User: The target is an elongation factor Tu-type domain-containing protein from Thermococcus: MGLFDVFKKREKEVQIFSRKSVGKFKVEKTFKIFGKEVLVGEVIEGVIYPGYKIKGERAALIREIQRDRQEVDFALEYDKVALVLDGKLNPKVGEILEVYQS
The starting antibody Fv, with heavy (HC) and light (LC) chains each numbered sequentially, is: VH: EVQLVESGGGLVQPGGSLRLSCAASGFTFSRYSMNWVRQAPGKGLEWVGEISTRRNGGTTHYAESVKGRFTISRDDSKNSLYLQMNSLKTEDTAVYYCARFVSNFGAVSDYEQDKDPWGQGTTVTVSS VL: DIVMTQTPLSLSVTPGQPASISCKSSQSFPSSNSGLNLNWVLQKPGQSPQRLIYEVSNRLSGVPDRFSGSGSGTDFTLKISRVEAEDVGVYYCMQSVETGTFGQGTKLEIK

The two are predicted to dock like this:
């Protein structure tokens, strides 16, 4: 499978392989900016890194984390951050989403 | 201080090519999406395109008027944003600005400046 | 794809009087439980543009509270409660939901 085939497949599905979540994120607001879904909210459990996956009824890849309007390398418990996603979740405000490493 | 300085503008014939540069300083360039905006003489602002951070895939989005002709790129090691303009048309004549748009993800602190740095612009004239 | 249409295109205001600028989008933006990337940008004479309002109604730091934004769906408004001489320039609405799109601009002058 070539690199471009992997990218095409990822556009249509994000799969979670781990049975155990590594964190939880409470959604306070959502945005769409330049076609990307962004979740604004709080890490209520665990530590979140770019490359992790976040799950509602569907899963999405966390491409970027922003705090204070700039990209950061991770989000700690109780941080208020924005998660820039690859994929669409359309969560409800107030919903708590589970985060998975893989 | 936060600065954005455009360069590379000039006079070019229709069908020609030109590459604009934007040198960034005073902030961590690699952590921000960047934009090009232009303004034709006596006209309003027109968004040209956006490039995301490398962590967000380095994806680009373009206005329909330039899609297929213009390419935005960045070199984070040089704190530089680029606009490659090909197949130039007279309607591409404008002042070209680079800009760092502040994220819309809510201001959570009074201590942080919510300013969008813009350059002073570089002039591109496409004339036969 | 999304067209932003401003009215009026020119506005002449006596100092101390209010001003109102309308911006209409060609598509309705998704509503109530999500943020909306609708911005207001000011270009003062001889200066680079500066954003005033983000997410419909939130002022950037340093923007006076006489500026307010409102709206939903397709209809958005920037209001200046009492125009001052420093407010002259061209005002643009701008959306960045799918791509970026500016309105045509509204030139504000003092009478």
């Amino acid at each position: 499978m070539g690199l471009f085939d992997v990218f095409k497949k990822r556009e249509k599905e994000v799969q979670i392989f781990s049975r155990k979540s590594v964190g939880k994120f409470k959604v306070e607001k959502t945005f769409k900016i330049f076609g990307k879904e962004v979740l604004v909210g709080e890490v209520i459990e665990g530590v979140i890194y770019p490359g992790y996956k976040i799950k509602g009824e569907r899963a999405a890849l966390i491409r970027e984390i922003q705090r204070d309007r700039q990209e950061v390398d991770f989000a700690l418990e109780y941080d208020k951050v924005a998660l820039v996603l690859d994929g669409k979740l359309n969560p409800k405000v107030g919903e708590i989403l589970e985060v998975y490493q893989s | 201080e936060v600065q954005l300085v455009e360069s590379g503008g000039g006079l070019v014939q229709p069908g020609g090519s030109l590459r604009l540069s934007c040198a960034a300083s005073g902030f961590t360039f690699s952590r921000y999406s960047m934009n090009w905006v232009r303004q034709a003489p006596g006209k309003g602002l027109e968004w040209v395109g956006e490039i995301s951070t490398r962590r967000n895939g380095g994806t680009t989005h373009y206005a329909e008027s330039v899609k297929g002709r213009f390419t935005i790129s960045r070199d984070d090691s040089k704190n530089s944003l680029y606009l490659q303009m090909n197949s130039l048309k007279t309607e591409d004549t404008a002042v070209y600005y680079c800009a760092r748009f502040v994220s819309n993800f809510g201001a959570v602190s009074d201590y942080e400046q919510d300013k969008d740095p813009w350059g002073q612009g570089t002039t591109v004239t496409v004339s036969s | 794809d999304i067209v932003m249409t401003q009215t009026p295109l020119s506005l002449s205001v006596t100092p101390g009087q209010p001003a109102s600028i309308s911006c209409k989008s060609s598509q309705s933006f998704p509503s109530s439980n999500s943020g909306l990337n609708l911005n207001w940008v000011l270009q003062k004479p001889g200066q680079s543009p500066q954003r005033l309002i983000y997410e419909v109604s939130n002022r950037l730091s340093g923007v006076p509270d006489r500026f307010s934004g409102s709206g939903s769906g397709t209809d958005f408004t920037l209001k200046i409660s009492r125009v001052e001489a420093e407010d002259v320039g061209v005002y643009y609405c701008m959306q960045s939901v799918e791509t970026g799109t500016f309105g045509q601009g509204t030139k504000l002058e003092i009478k």
Where is the site?

Reply: It spans strands and loops, mainly target K29 to G35 and E64 to D73. The LC meets the first stretch, while the HC reaches both. Every structure here, and every gain, loss or neutral effect, is computed rather than measured.

User: Is HC A107H with LC E98F deleterious to binding?

Reply: Yes, it is predicted to be deleterious, so the start remains the working design. HC A107 only grazes target R69, but LC E98 forms a salt bridge with target K32, which phenylalanine cannot do. The new design has no reliable placement, so neither replacement can be singled out.

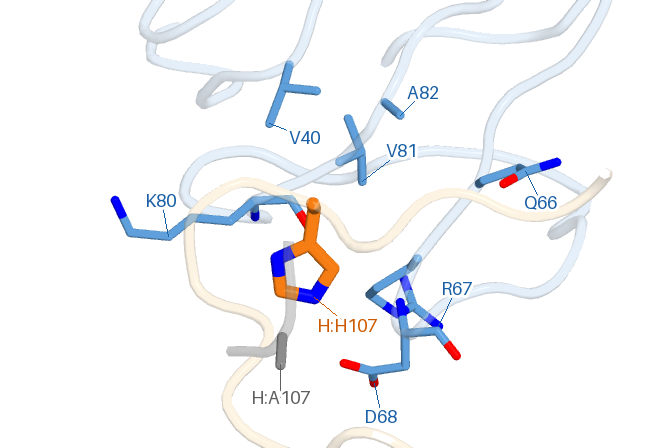
HC A107H is overlaid on the earlier pose near target Q66, D68 and K80, with the old side chain gray, the new orange and target residues blue. In every panel, a dashed line is a polar contact in that particular model; some don't hold up in repeat predictions, and the text doesn't count them.

User: Tell me if HC S52V with LC N33D and T99A compromises binding.

Reply: Yes, predicted binding is compromised, and they are dropped. HC S52 lightly contacts target K36, LC N33 target T30 and V93, and LC T99 target F34. These marginal contacts don't explain the loss, and the new complex is too uncertain to interpret.

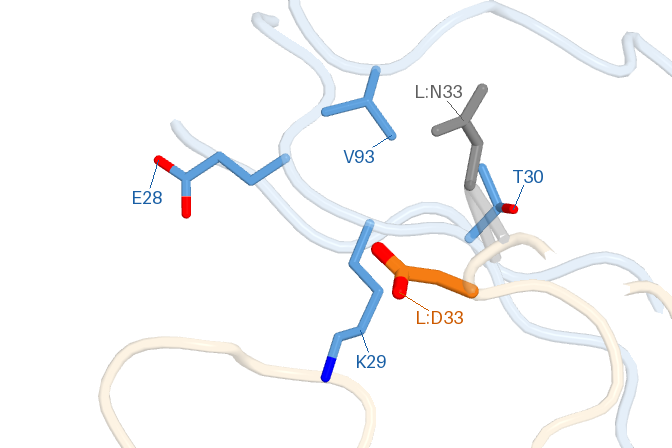
LC N33D is overlaid on the earlier pose near target E28, T30 and V93.

User: Should HC R55S and V108S with LC S96T go into the affinity-maturation round?

Reply: Yes; they are predicted to boost binding and join the working design. HC S55 gives up arginine's salt bridges to target E71 and D73, HC S108 stays peripheral, and LC T96 keeps its hold on target F34. Target R69 loses a salt bridge to HC E112 but gains hydrogen bonds with HC S103 and LC Y54. That rearrangement may help, though no replacement earns the credit alone.

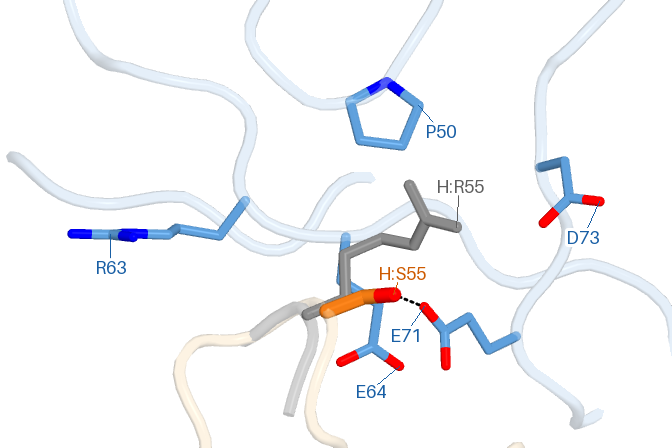
HC R55S is shown with target R63, E71 and D73.

User: Are HC S30E and R31F with LC Y54F deleterious?

Reply: Yes, the prediction is weaker binding, so none is kept. HC F31 still rests against target E71 but lacks arginine's salt bridge to target D73, and HC E30 finds no stable partner. LC F54 lacks the hydroxyl that bonded to target R69. Either lost polar contact could matter.

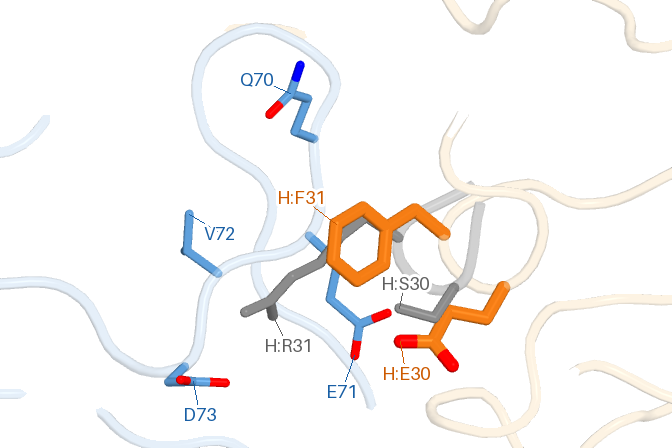
HC R31F and S30E appear beside target Q70, E71 and D73.

User: Tell me if LC T96L compromises binding.

Reply: No, modelled binding is intact but no better, so the working design keeps threonine. Both residues at this CDR-L3 position lie against target F34 and share a backbone hydrogen bond with it, which may explain the tie.

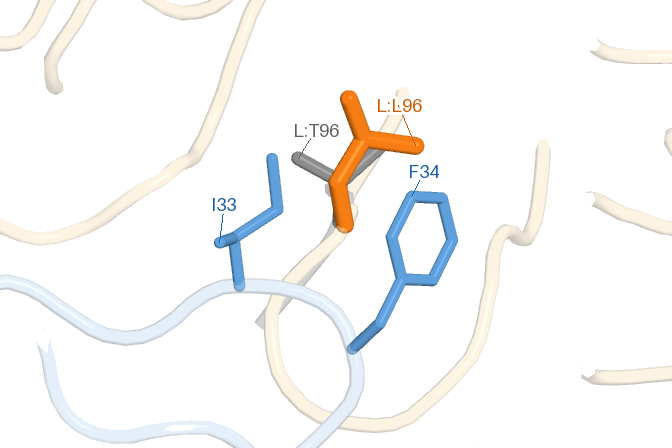
LC T96L is shown with target I33 and F34.

User: Should LC G100V go into affinity maturation?

Reply: No; it is expected to undermine binding. Valine presses against target F34, which glycine hardly reaches, but hydrogen bonds from HC H61 to target F34 and from LC G35 to target T30 disappear, as does the HC D114 salt bridge to target R69. The added bulk in CDR-L3 may shift the wider fit.

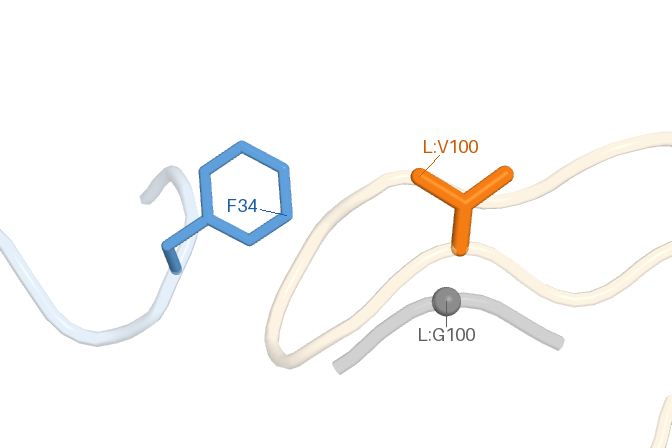
LC G100V appears next to target F34.

User: Is HC S103Y with A107E deleterious?

Reply: No; the pair is computed to be advantageous and is carried forward. In CDR-H3, HC S103 hydrogen-bonds to target Q66 and R69, whereas tyrosine leans on target I33. HC E107 only skims target R69. Covering a hydrophobic strand residue plausibly helps, but the two effects aren't separated.

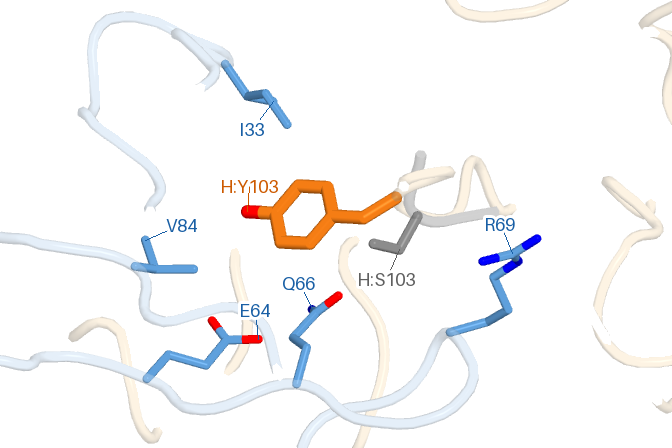
HC S103Y is shown among target I33, Q66, R69 and V84.

User: Tell me if HC G106N with Q113V compromises binding.

Reply: Yes, predicted binding suffers, and both are left out. HC G106 makes a backbone hydrogen bond to target R69 that asparagine loses, while HC position 113 stays marginal. The HC D114 salt bridge to target R69 also goes. Glycine may permit a loop shape that suits this arginine.

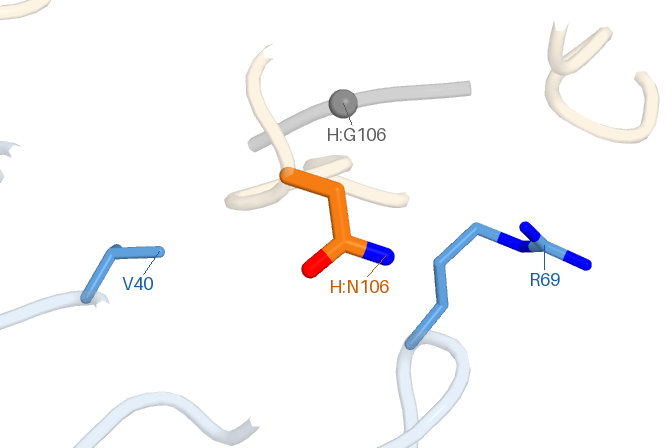
HC G106N appears with target V40 and R69.

User: Should LC N37S and E55D go into the maturation round?

Reply: No; they undermine modelled binding. LC S37 gains a hydrogen bond to the target K32 backbone. LC D55 keeps the salt bridge to target K29 but no longer lies along that residue, and HC R31 loses its salt bridge to target E71. Aspartate's shorter reach may contribute.

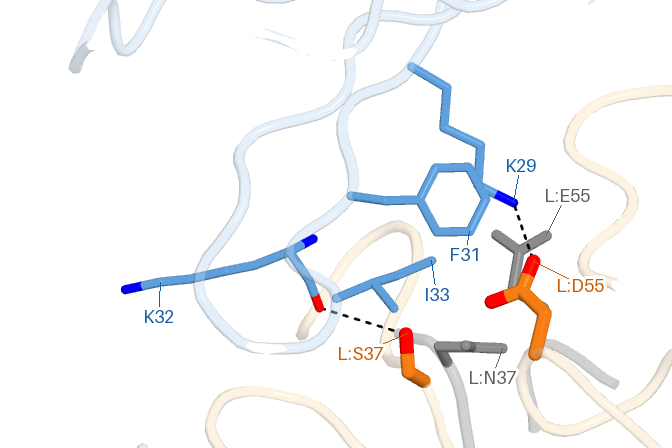
LC E55D and N37S are shown with target K29, F31 and K32.

User: Is HC S108E with LC E55L deleterious?

Reply: Yes, by prediction, so the working design stands. LC L55 retains contact with target F31 but cannot pair with the charge of target K29. HC position 108 remains at the fringe of target R69. The missing salt bridge is a plausible cause, although HC contacts with target E64, Q70 and E71 are lost too.

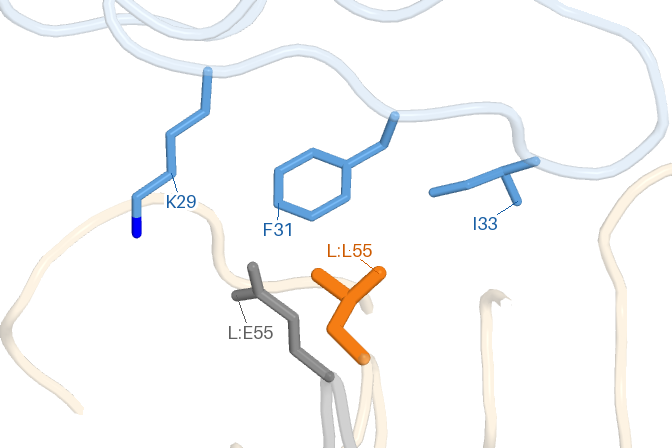
LC E55L appears beside target K29 and F31.

User: Tell me if HC Y103Q with LC S34H compromises binding.

Reply: No, computed binding is about the same, and neither is adopted. HC Q103 still meets target I33, and LC H34 adds a hydrogen bond to target T30. Either the tyrosine ring is dispensable or the replacements offset each other.

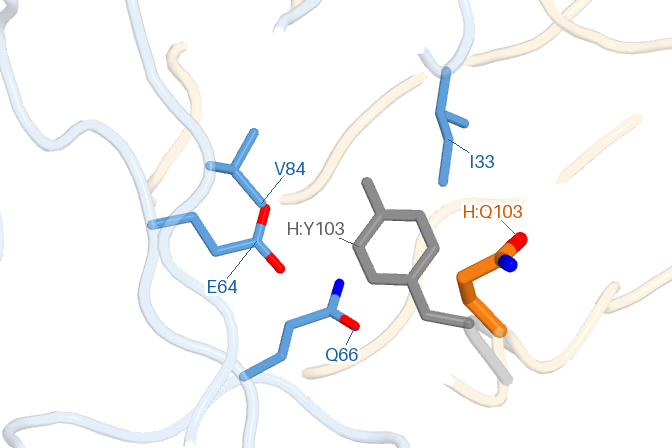
HC Y103Q is shown with target I33, Q66 and V84.

User: Should HC S55D with LC N33S and E98D go into affinity maturation?

Reply: Optional; predicted binding seems unaffected, and the working design stays. HC D55 loses a hydrogen bond to target E71, LC S33 loosens from target T30 and V93, and LC D98 loses the salt bridge to target K32. A new salt bridge from HC R54 to target D73 may compensate.

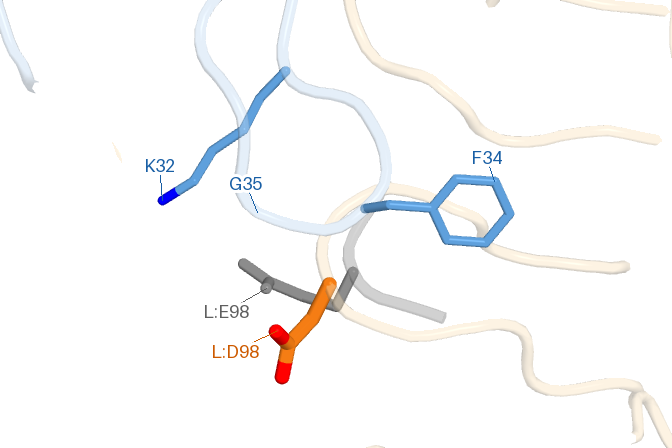
LC E98D appears with target K32, F34 and G35.

User: Is HC Q113N with LC S34T deleterious?

Reply: No; it is predicted to be advantageous, and both enter the working design. The old residues make only glancing contact. HC N113 now hydrogen-bonds to the target D68 backbone and LC T34 to the target T30 backbone, so either or both may help secure the site.

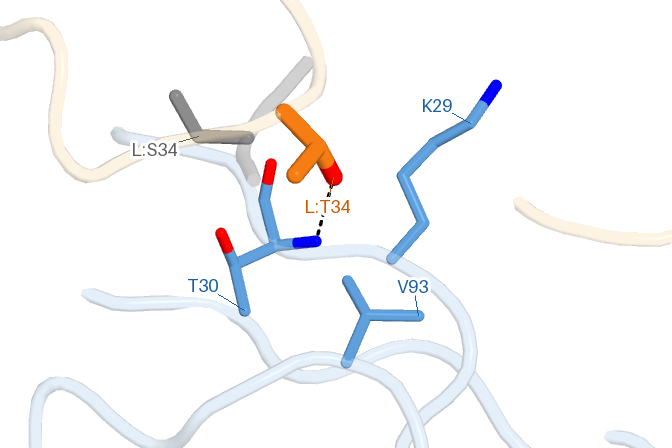
LC S34T is shown with target K29, T30 and V93.

User: Tell me if LC T96L compromises binding in this working design.

Reply: It doesn't; it strengthens predicted binding and is kept. Leucine preserves the contacts with target F34 and now also reaches target I33, while HC contacts rearrange. The same replacement is neutral in the earlier design, where it misses that isoleucine, suggesting that its value depends on the surrounding residues.

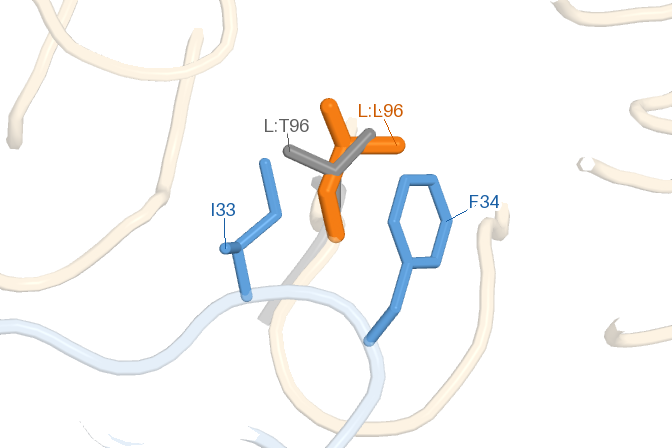
LC T96L appears beside target I33 and F34.

User: Should HC R31H go into the maturation round?

Reply: No; it is expected to weaken binding. In CDR-H1, histidine still touches target E71 but loses arginine's backbone hydrogen bond there and its salt bridges to target E71 and D73. A shorter, mostly uncharged side chain probably suits this acidic pair poorly, despite new CDR-H3 contacts with target D68 and R69.

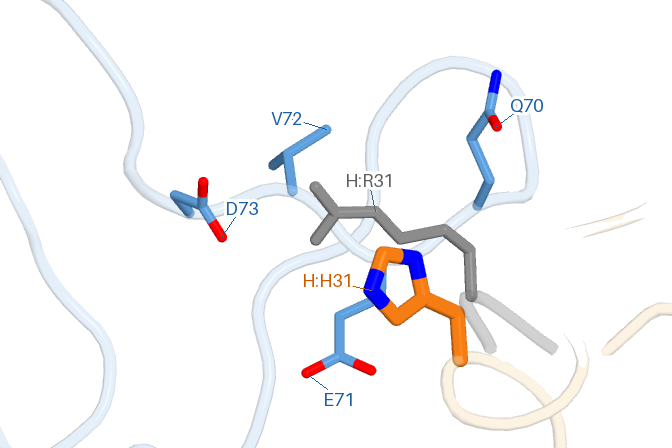
HC R31H is shown with target Q70, E71 and D73.

User: Which design is best overall?

Reply: It carries HC R55S, S103Y, A107E, V108S and Q113N with LC S34T and S96L. It is predicted to bind far better than the start, with a confidently modelled interface: VH: EVQLVESGGGLVQPGGSLRLSCAASGFTFSRYSMNWVRQAPGKGLEWVGEISTRSNGGTTHYAESVKGRFTISRDDSKNSLYLQMNSLKTEDTAVYYCARFVYNFGESSDYENDKDPWGQGTTVTVSS VL: DIVMTQTPLSLSVTPGQPASISCKSSQSFPSSNTGLNLNWVLQKPGQSPQRLIYEVSNRLSGVPDRFSGSGSGTDFTLKISRVEAEDVGVYYCMQLVETGTFGQGTKLEIK

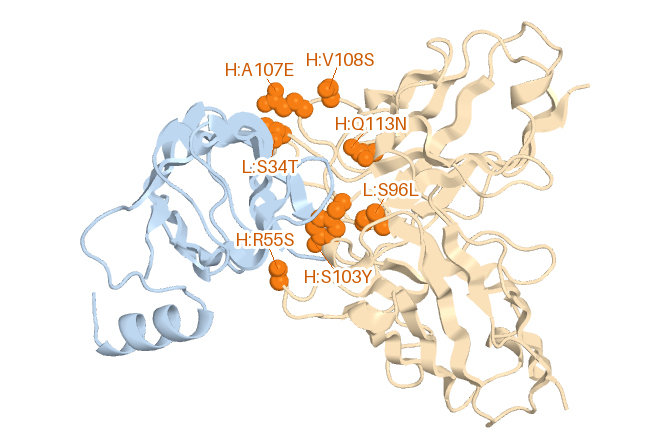
The whole final complex shows the target in pale blue, the binder in pale orange and the side chains that differ from the start as orange spheres.

User: What does this target want from a binder?

Reply: The predictions favor nonpolar cover for target I33 and F34, supplied by LC L96 and HC Y103, with HC W47 and H61 also against the phenylalanine. Glutamine appears tolerable at HC 103, at least alongside LC H34.

Around that patch, they favor complementary charges: HC R31 for target E71 and D73, LC E55 for target K29, and HC D114 for target R69. Small polar side chains provide hydrogen bonds, from LC T34 to target T30 and from HC T53 and N56 to target E64. Not every salt bridge seems essential, since designs lacking those of HC R55 or LC E98 can hold up.

They disfavor valine at LC G100 and histidine at HC R31. Less certainly, because other replacements accompany them, they also argue against phenylalanine at HC R31, asparagine at HC G106, and shortening or neutralizing LC E55.